# Editing a minibinder against the ATP synthase epsilon chain

The target was the ATP synthase epsilon chain from Actinomycetes.

Target sequence: MPIRVAIVSPEQEVWSGDADMVVARTTDGDLGVLPGHVPLLGLLAPGGTVRVKTGGREISASVDGGFISVTHQGVSILAETAKLT

Starting binder: MTKEEYKKEFRRLKKLVKELQKKFKGKVEVELVLSPEEPKSEDPEVIREYKEELTSINEQLQELVERVLESSR

The predicted pose of the binder on its target:
């Protein structure tokens, strides 16, 4: 079963969809999120990239000033700036 | 949700996270990552409070995302 993912910023929704895996750089290091990952809250590293593996392909976003939030409902990336790359 | 509303809520949540870090600095051995492993502390009440506050912040972040998604539809 996939992960529900949303990447949001003041520009509204940057990307959302179902994913097989999310990879993000936090201030504590790189974080890989698979379906069933336990809840967490991490601070995104400045200038970091969030990569979303979905349907055999990968989308990526440059994010700054944000959080990665993992709950049972899914993965949310909230940032001051975010841009698909 | 408007851009101004998003920025206000985002700044509020950012402040809550920083206050949490400051409040528990030196009281738990946990980075800003809520994990299934217990934070290390001598005081079970401190551990309980820390976990409750992290969970509350995480829920508020999820609610903010939902509001953004609703307004972009």
């Amino acid at each position: 079963m996939p992960i529900r993912v949303a990447i949001v910023s003041p520009e509204q929704e940057v990307w959302s969809g179902d994913a097989d895996m999310v990879v993000a750089r936090t201030t504590d290091g790189d974080l890989g999120v698979l379906p069933g990952h336990v809840p967490l809250l991490g601070l995104l590293a400045p200038g970091g990239t969030v990569r979303v593996k979905t349907g055999g392909r990968e989308i990526s976003a440059s994010v700054d000033g944000g959080f990665i939030s993992v709950t049972h409902q899914g993965v949310s990336i909230l940032a001051e700036t975010a841009k698909l790359t | 949700m408007t851009k101004e509303e998003y920025k206000k809520e985002f700044r509020r949540l950012k402040k809550l996270v920083k206050e949490l870090q400051k409040k528990f600095k030196g009281k738990v051995e946990v980075e800003l990552v809520l994990s299934p492993e217990e934070p290390k502390s001598e005081d079970p009440e401190v551990i309980r409070e820390y976990k409750e506050e992290l969970t509350s912040i995480n829920e508020q972040l999820q609610e903010l995302v939902e509001r953004v998604l609703e307004s972009s539809r």

All structures and binding outcomes here were predicted by computer, and none was measured.

## I57Y/V68M

In the binder's second helix, I57 rested on target L41, and V68 on target V8. With I57Y/V68M, engagement was predicted to be preserved, and the start remained the running best. Y57 only grazed L41, while M68 reached target P10 and Q12, so the larger side chains seemingly just traded contacts.

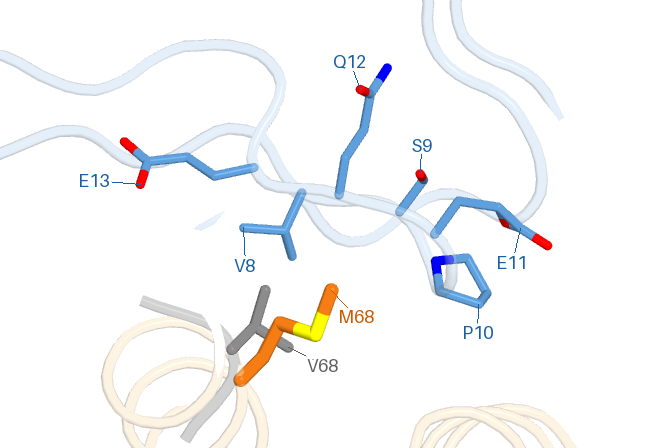
V68M near target V8, P10 and Q12, with the old side chain gray, the new one orange and target residues blue. Only one of the repeated predictions is pictured each time, with dashes for its possible hydrogen bonds; a bond that most other predictions lack is treated as absent in the text.

## Q62E

Binder Q62, in the second helix, hydrogen-bonded to target S69, T71 and S76. The computed verdict on Q62E was steady binding, and it was not kept. E62 bonded only to T71, suggesting that the full network was dispensable.

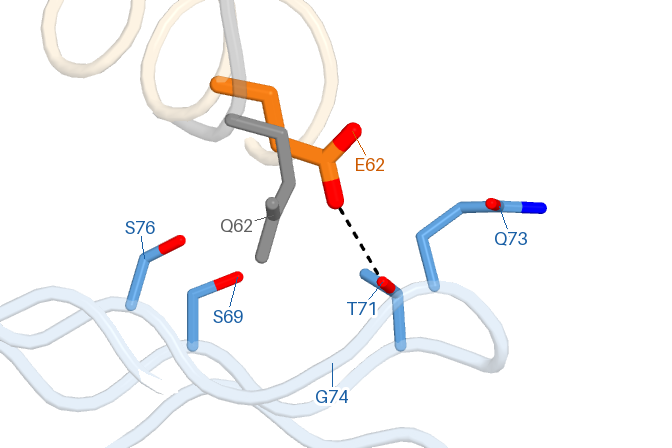
Q62E beside target S69, T71 and S76.

## S72Y

Binder S72, ending the second helix, brushed target Q12 and E13. Predicted affinity was maintained after S72Y, which was set aside. The tyrosine lay against target E11, Q12 and E13 and hydrogen-bonded to that loop's backbone, but these additions brought no evident benefit.

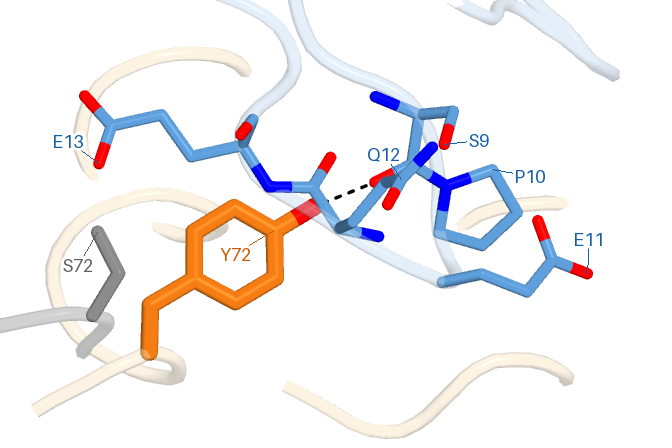
S72Y beside the target loop from S9 to E13.

## V33G

V33, in the binder's loop, made marginal contact with target D28, L41 and G42. V33G was predicted to be highly favorable for binding and became the running best. The pose shifted, and the G33 backbone hydrogen-bonded to target H37. Binder V17, K18 and L32 gained contacts with target L41, L43 and G29, respectively, while the second helix lost some packing. Glycine's flexibility probably allowed the new fit.

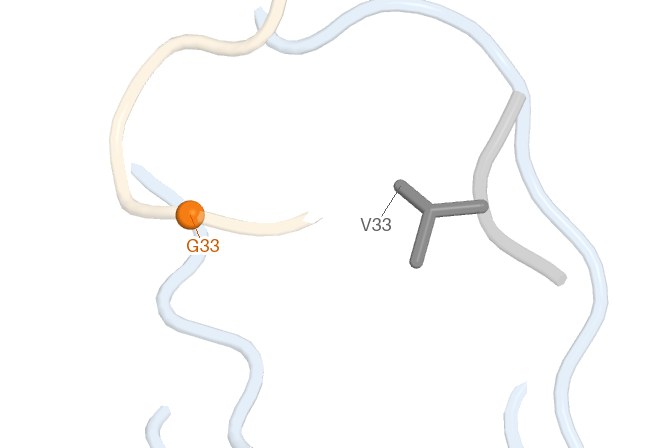
V33G, with the earlier binder superimposed on the candidate's pose.

## L54Q

Binder L54, in the second helix, covered target P39, L40 and L41. The L54Q candidate was expected to bind about equally, so leucine stayed. Glutamine still lay against L40 and L41, perhaps because it was long enough to substitute despite its polar tip.

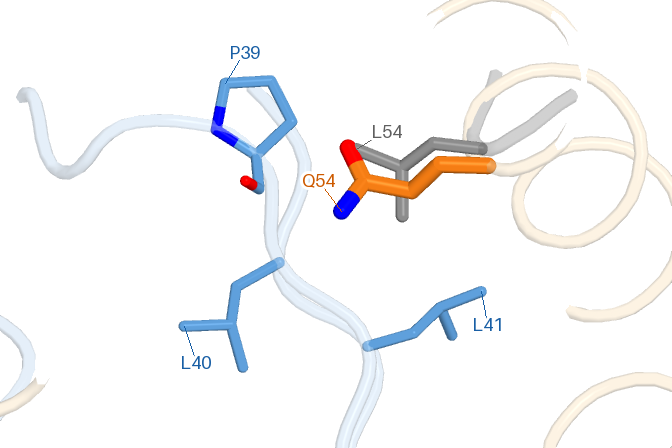
L54Q beside target P39, L40 and L41.

## F10Q/L61M

F10, in the binder's first helix, contacted target F67, L78, A79 and E80, while L61, in the second, shared F67 and L78. With F10Q/L61M, predicted engagement was preserved, and neither edit was kept. Q10 retained F67 and L78 and hydrogen-bonded to the target backbone at G65 and L78, while M61 added target L41 and S69. These gains may have offset losing the aromatic ring.

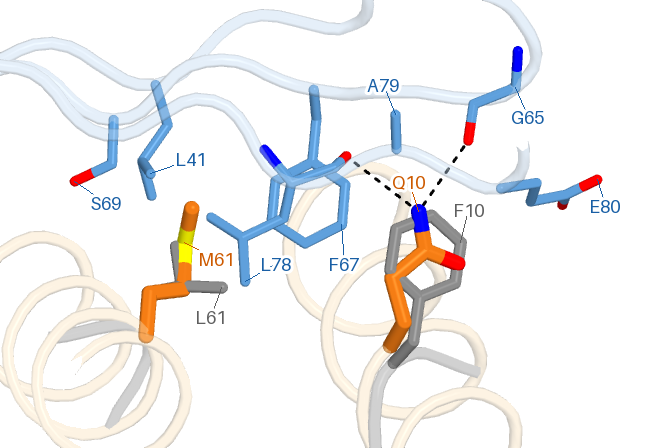
F10Q/L61M among target L41, G65, F67, S69 and L78.

## L34G/L61I

Binder loop residue L34 touched target M21, G32 and L34, while binder L61 sat on target F67 and L78. The computed verdict on L34G/L61I was improved binding, and both edits were carried forward. G34 made little contact, whereas I61 held its partners and added target S69. Binder K14 also gained a hydrogen bond to the target G65 backbone, and binder V17 reached F67. Branched isoleucine may have suited these target strands, but neither edit was tested alone.

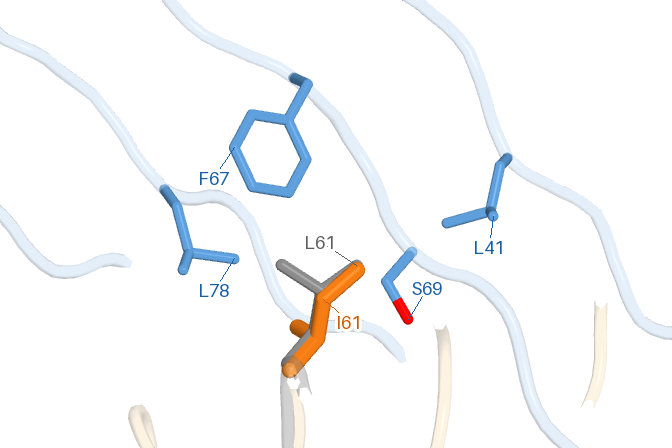
L61I beside target F67, S69 and L78.

## E31P

Binder loop residue E31 skimmed target L40. Modelled affinity was maintained following E31P, and the running best stood. Proline only brushed target H37 and L40, suggesting that this peripheral position needed neither charge nor much flexibility.

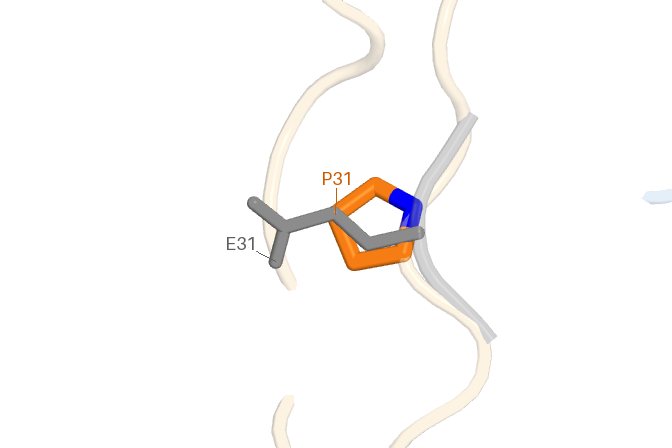
E31P in the binder.

## K7R/G34L

K7, in the binder's first helix, leaned on target P10, and binder G34 grazed target G32, L34 and H37. K7R/G34L was predicted to be favorable for binding and became the running best. R7 kept the P10 contact, and the restored leucine again met target M21, G32 and L34. Refilling that nonpolar patch plausibly helped, although arginine's share could not be separated.

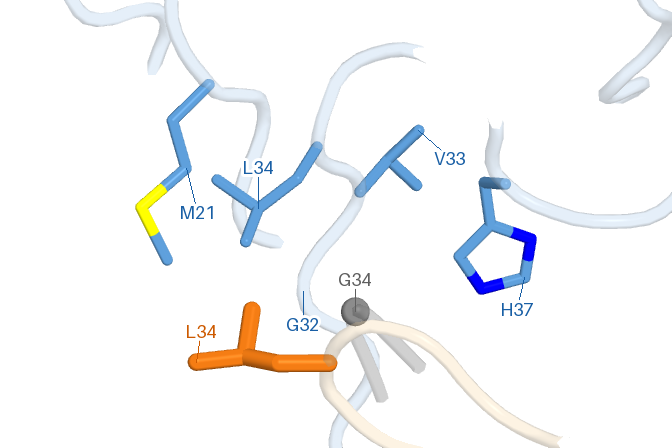
Binder G34L beside target M21, G32 and L34.

## L13V/L54M

L13, in the binder's first helix, scarcely reached target F67, while binder L54 covered target P39 through L41. The L13V/L54M candidate was expected to bind far worse and was dropped. Both new residues kept the same partners, so their own contacts did not explain the result. Binder K14 and K18 lost target L43, and K14 lost its bond to target G65, hinting at a disturbed first helix.

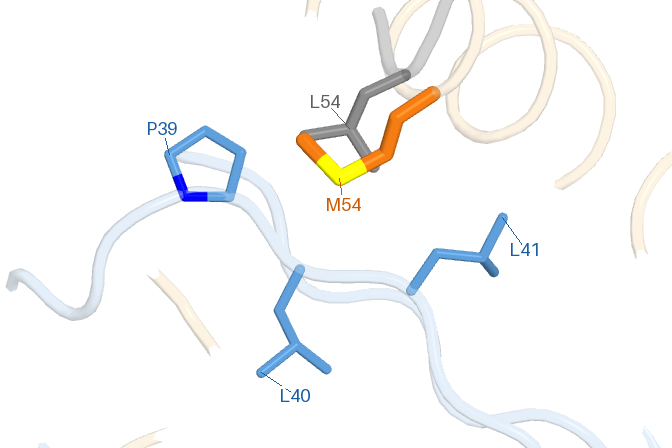
L54M beside target P39, L40 and L41.

## L54S

Binder L54, lying across target P39, L40 and L41, was next changed alone. With L54S, engagement was predicted to be severely impaired, and leucine was retained. Serine made only faint contact with L41. Since glutamine had been tolerated in an earlier background, reach probably mattered more than strict hydrophobicity.

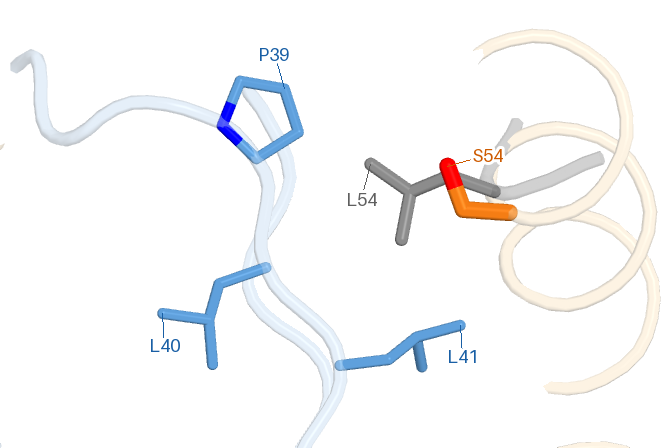
L54S beside target P39, L40 and L41.

## K14L/L32D

K14, in the binder's first helix, touched target L43 and F67 and bonded to the G65 backbone. Binder loop residue L32 rested on target D28 and G29. The computed verdict on K14L/L32D was worsened binding, and the pair was discarded. L14 kept only F67, while D32 hardly touched target D28 and D30. The lost contacts, repulsion between the aspartates, or both could have been responsible.

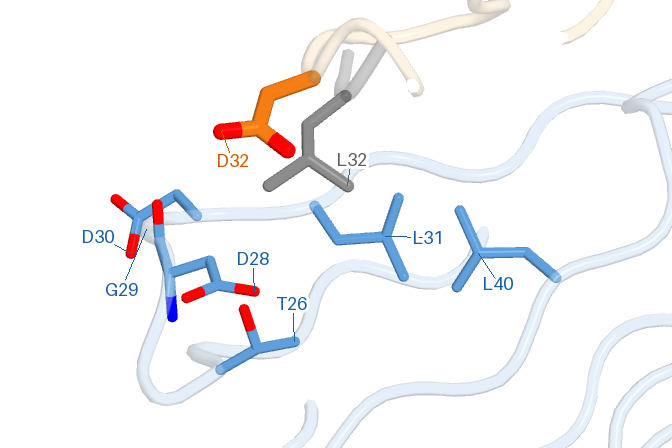
L32D near target D28, G29 and D30.

## L20I

L20, in the binder's first helix, lay at the fringe of target L41. Predicted affinity was maintained after L20I, which was not adopted. Isoleucine was equally peripheral, so the altered branching probably mattered little.

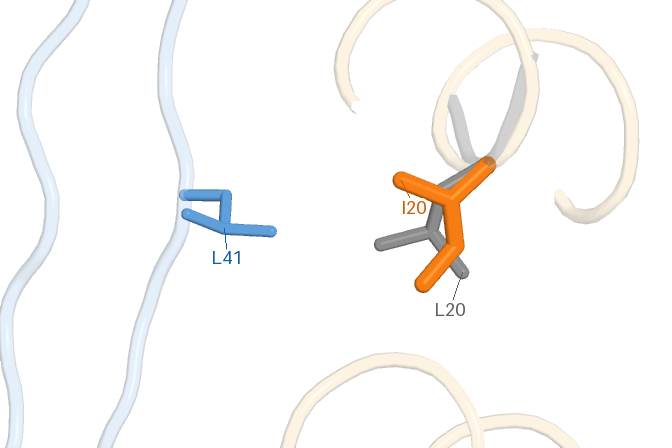
L20I near target L41.

## S35P/E70K

Binder loop residue S35 brushed target L34, and E70, in the second helix, had no consistent target partner. S35P/E70K was predicted to be neutral for binding and was left out. Neither new residue held a target contact. Binder G33 lost its bond to target H37, and binder L34 parted from target M21, suggesting that neither interaction was essential.

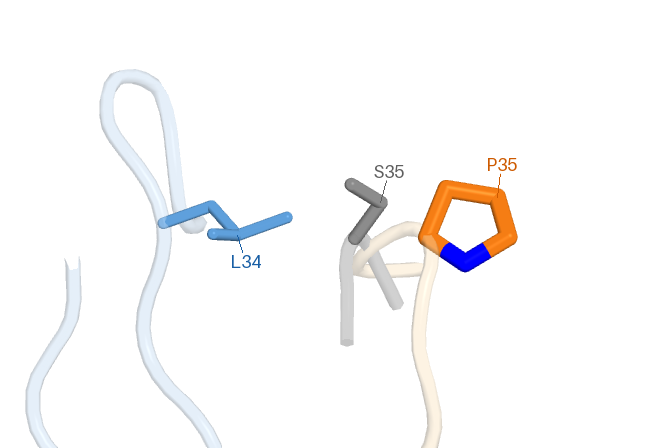
S35P near target L34.

## F10I/V17T

In the binder's first helix, F10 spanned target F67, L78, A79 and E80, and V17 sat among target L41, L43 and F67. The F10I/V17T candidate was expected to bind far worse and was rejected. I10 lost A79 and E80, and T17 lost F67. Unlike the earlier glutamine, isoleucine offered no compensating hydrogen bonds, and threonine brought a hydroxyl into a nonpolar patch. Either could have contributed.

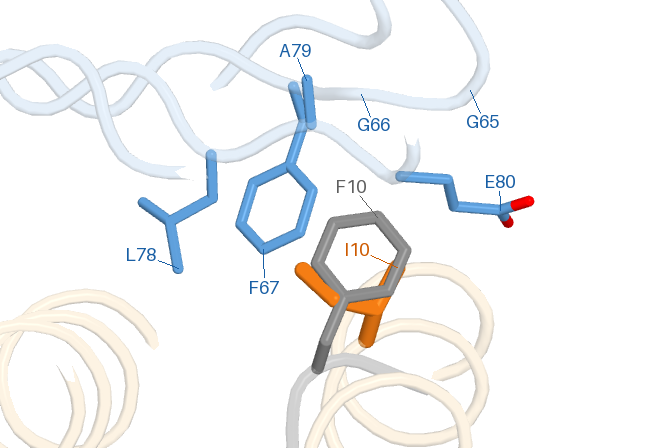
F10I beside target F67, L78, A79 and E80.

## V17E/N58S

Binder V17 contacted target L41, L43 and F67. N58, in the second helix, touched target L41 and T71 and hydrogen-bonded to target S69 and the V70 backbone. With V17E/N58S, predicted engagement was greatly impaired, and the running best stood. E17 retained only L41, and S58 lost the hydrogen bonds. A charge against nonpolar residues and a shortened polar side chain were both plausible causes.

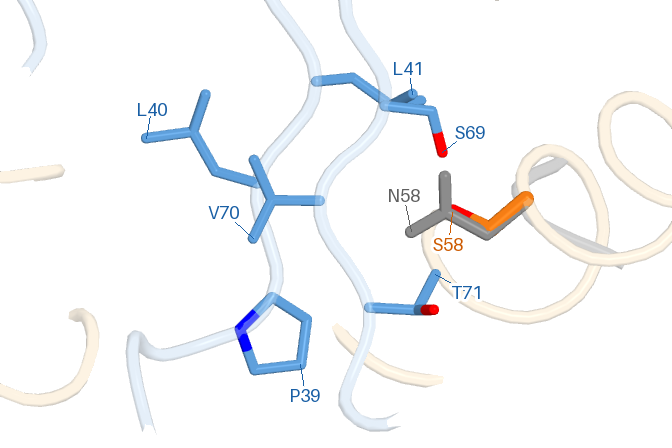
N58S near target L41, S69, V70 and T71.

## P36I

Binder loop residue P36 lay against target H37. Modelled affinity decreased following P36I, so proline stayed. Isoleucine left H37 and merely grazed target G36 and V38, while binder L34 and V65 lost target M21 and V8, respectively. Proline's rigid ring may have helped position the loop.

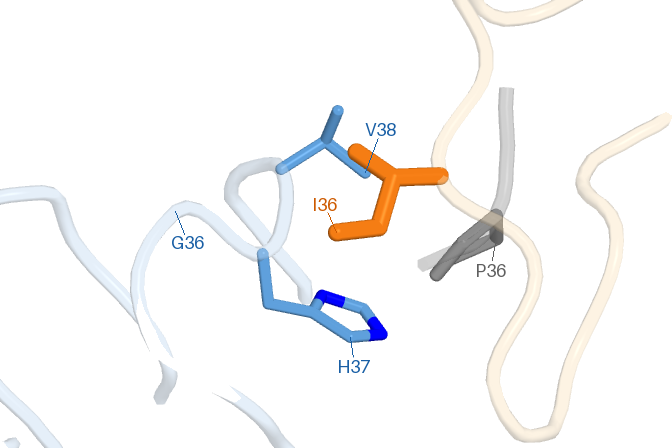
P36I beside target G36, H37 and V38.

## L34V/E37Q

In the binder's loop, L34 met target M21, G32 and L34, and E37 skimmed target V38. L34V/E37Q was predicted to be neutral for binding and was not kept. Valine retained target M21 and L34, and Q37 stayed marginal, so a smaller nonpolar residue apparently sufficed at position 34.

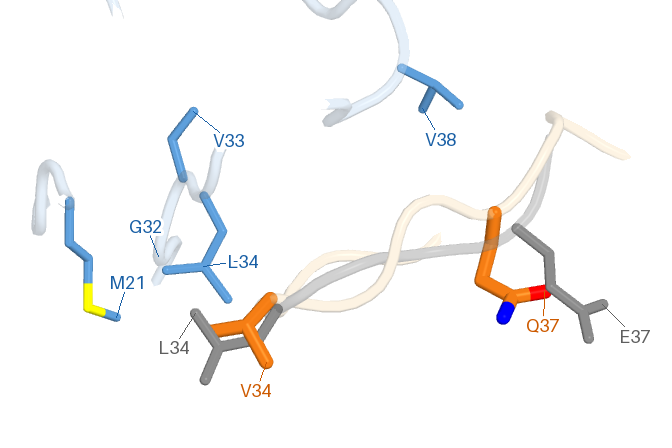
Binder L34V/E37Q near target M21, L34 and V38.

## The overall best design

The best design carried K7R/V33G/L61I and was predicted to bind far better than the start, with a confidently modelled interface.

Final binder: MTKEEYRKEFRRLKKLVKELQKKFKGKVEVELGLSPEEPKSEDPEVIREYKEELTSINEQIQELVERVLESSR

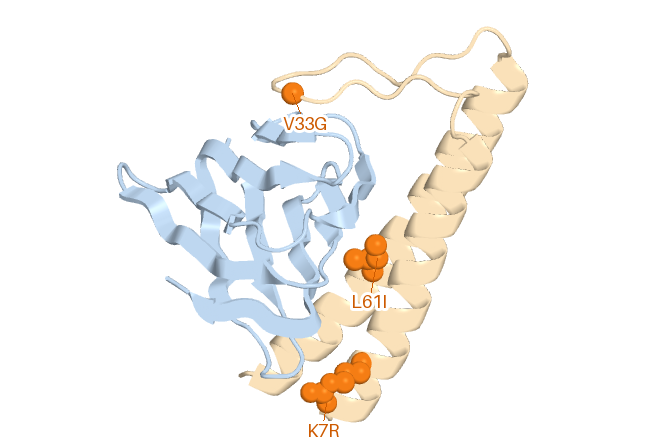
The final complex, with the target pale blue, the binder pale orange and side chains that differ from the start as orange spheres.

## What this target wants from a binder

The predictions favored nonpolar cover for target L41, L43, F67 and L78, supplied by binder F10, V17 and I61, although glutamine at 10 was tolerated alongside methionine at 61. Binder position 54 appeared to need a side chain long enough to reach target L40 and L41. Binder K14 and N58 added hydrogen bonds around this patch. In the binder's loop, the predictions favored glycine at 33, the only single edit to give a large gain, and proline at 36, with leucine or valine acceptable at 34.

They disfavored serine at binder position 54 and isoleucine at 36. Paired edits also argued, less directly, against polarity at 17, a shorter residue at 58, isoleucine at 10, leucine at 14, an acid at 32 and the combination L13V/L54M. Extra contacts at the interface's edge, as with tyrosine at 72, brought no predicted advantage.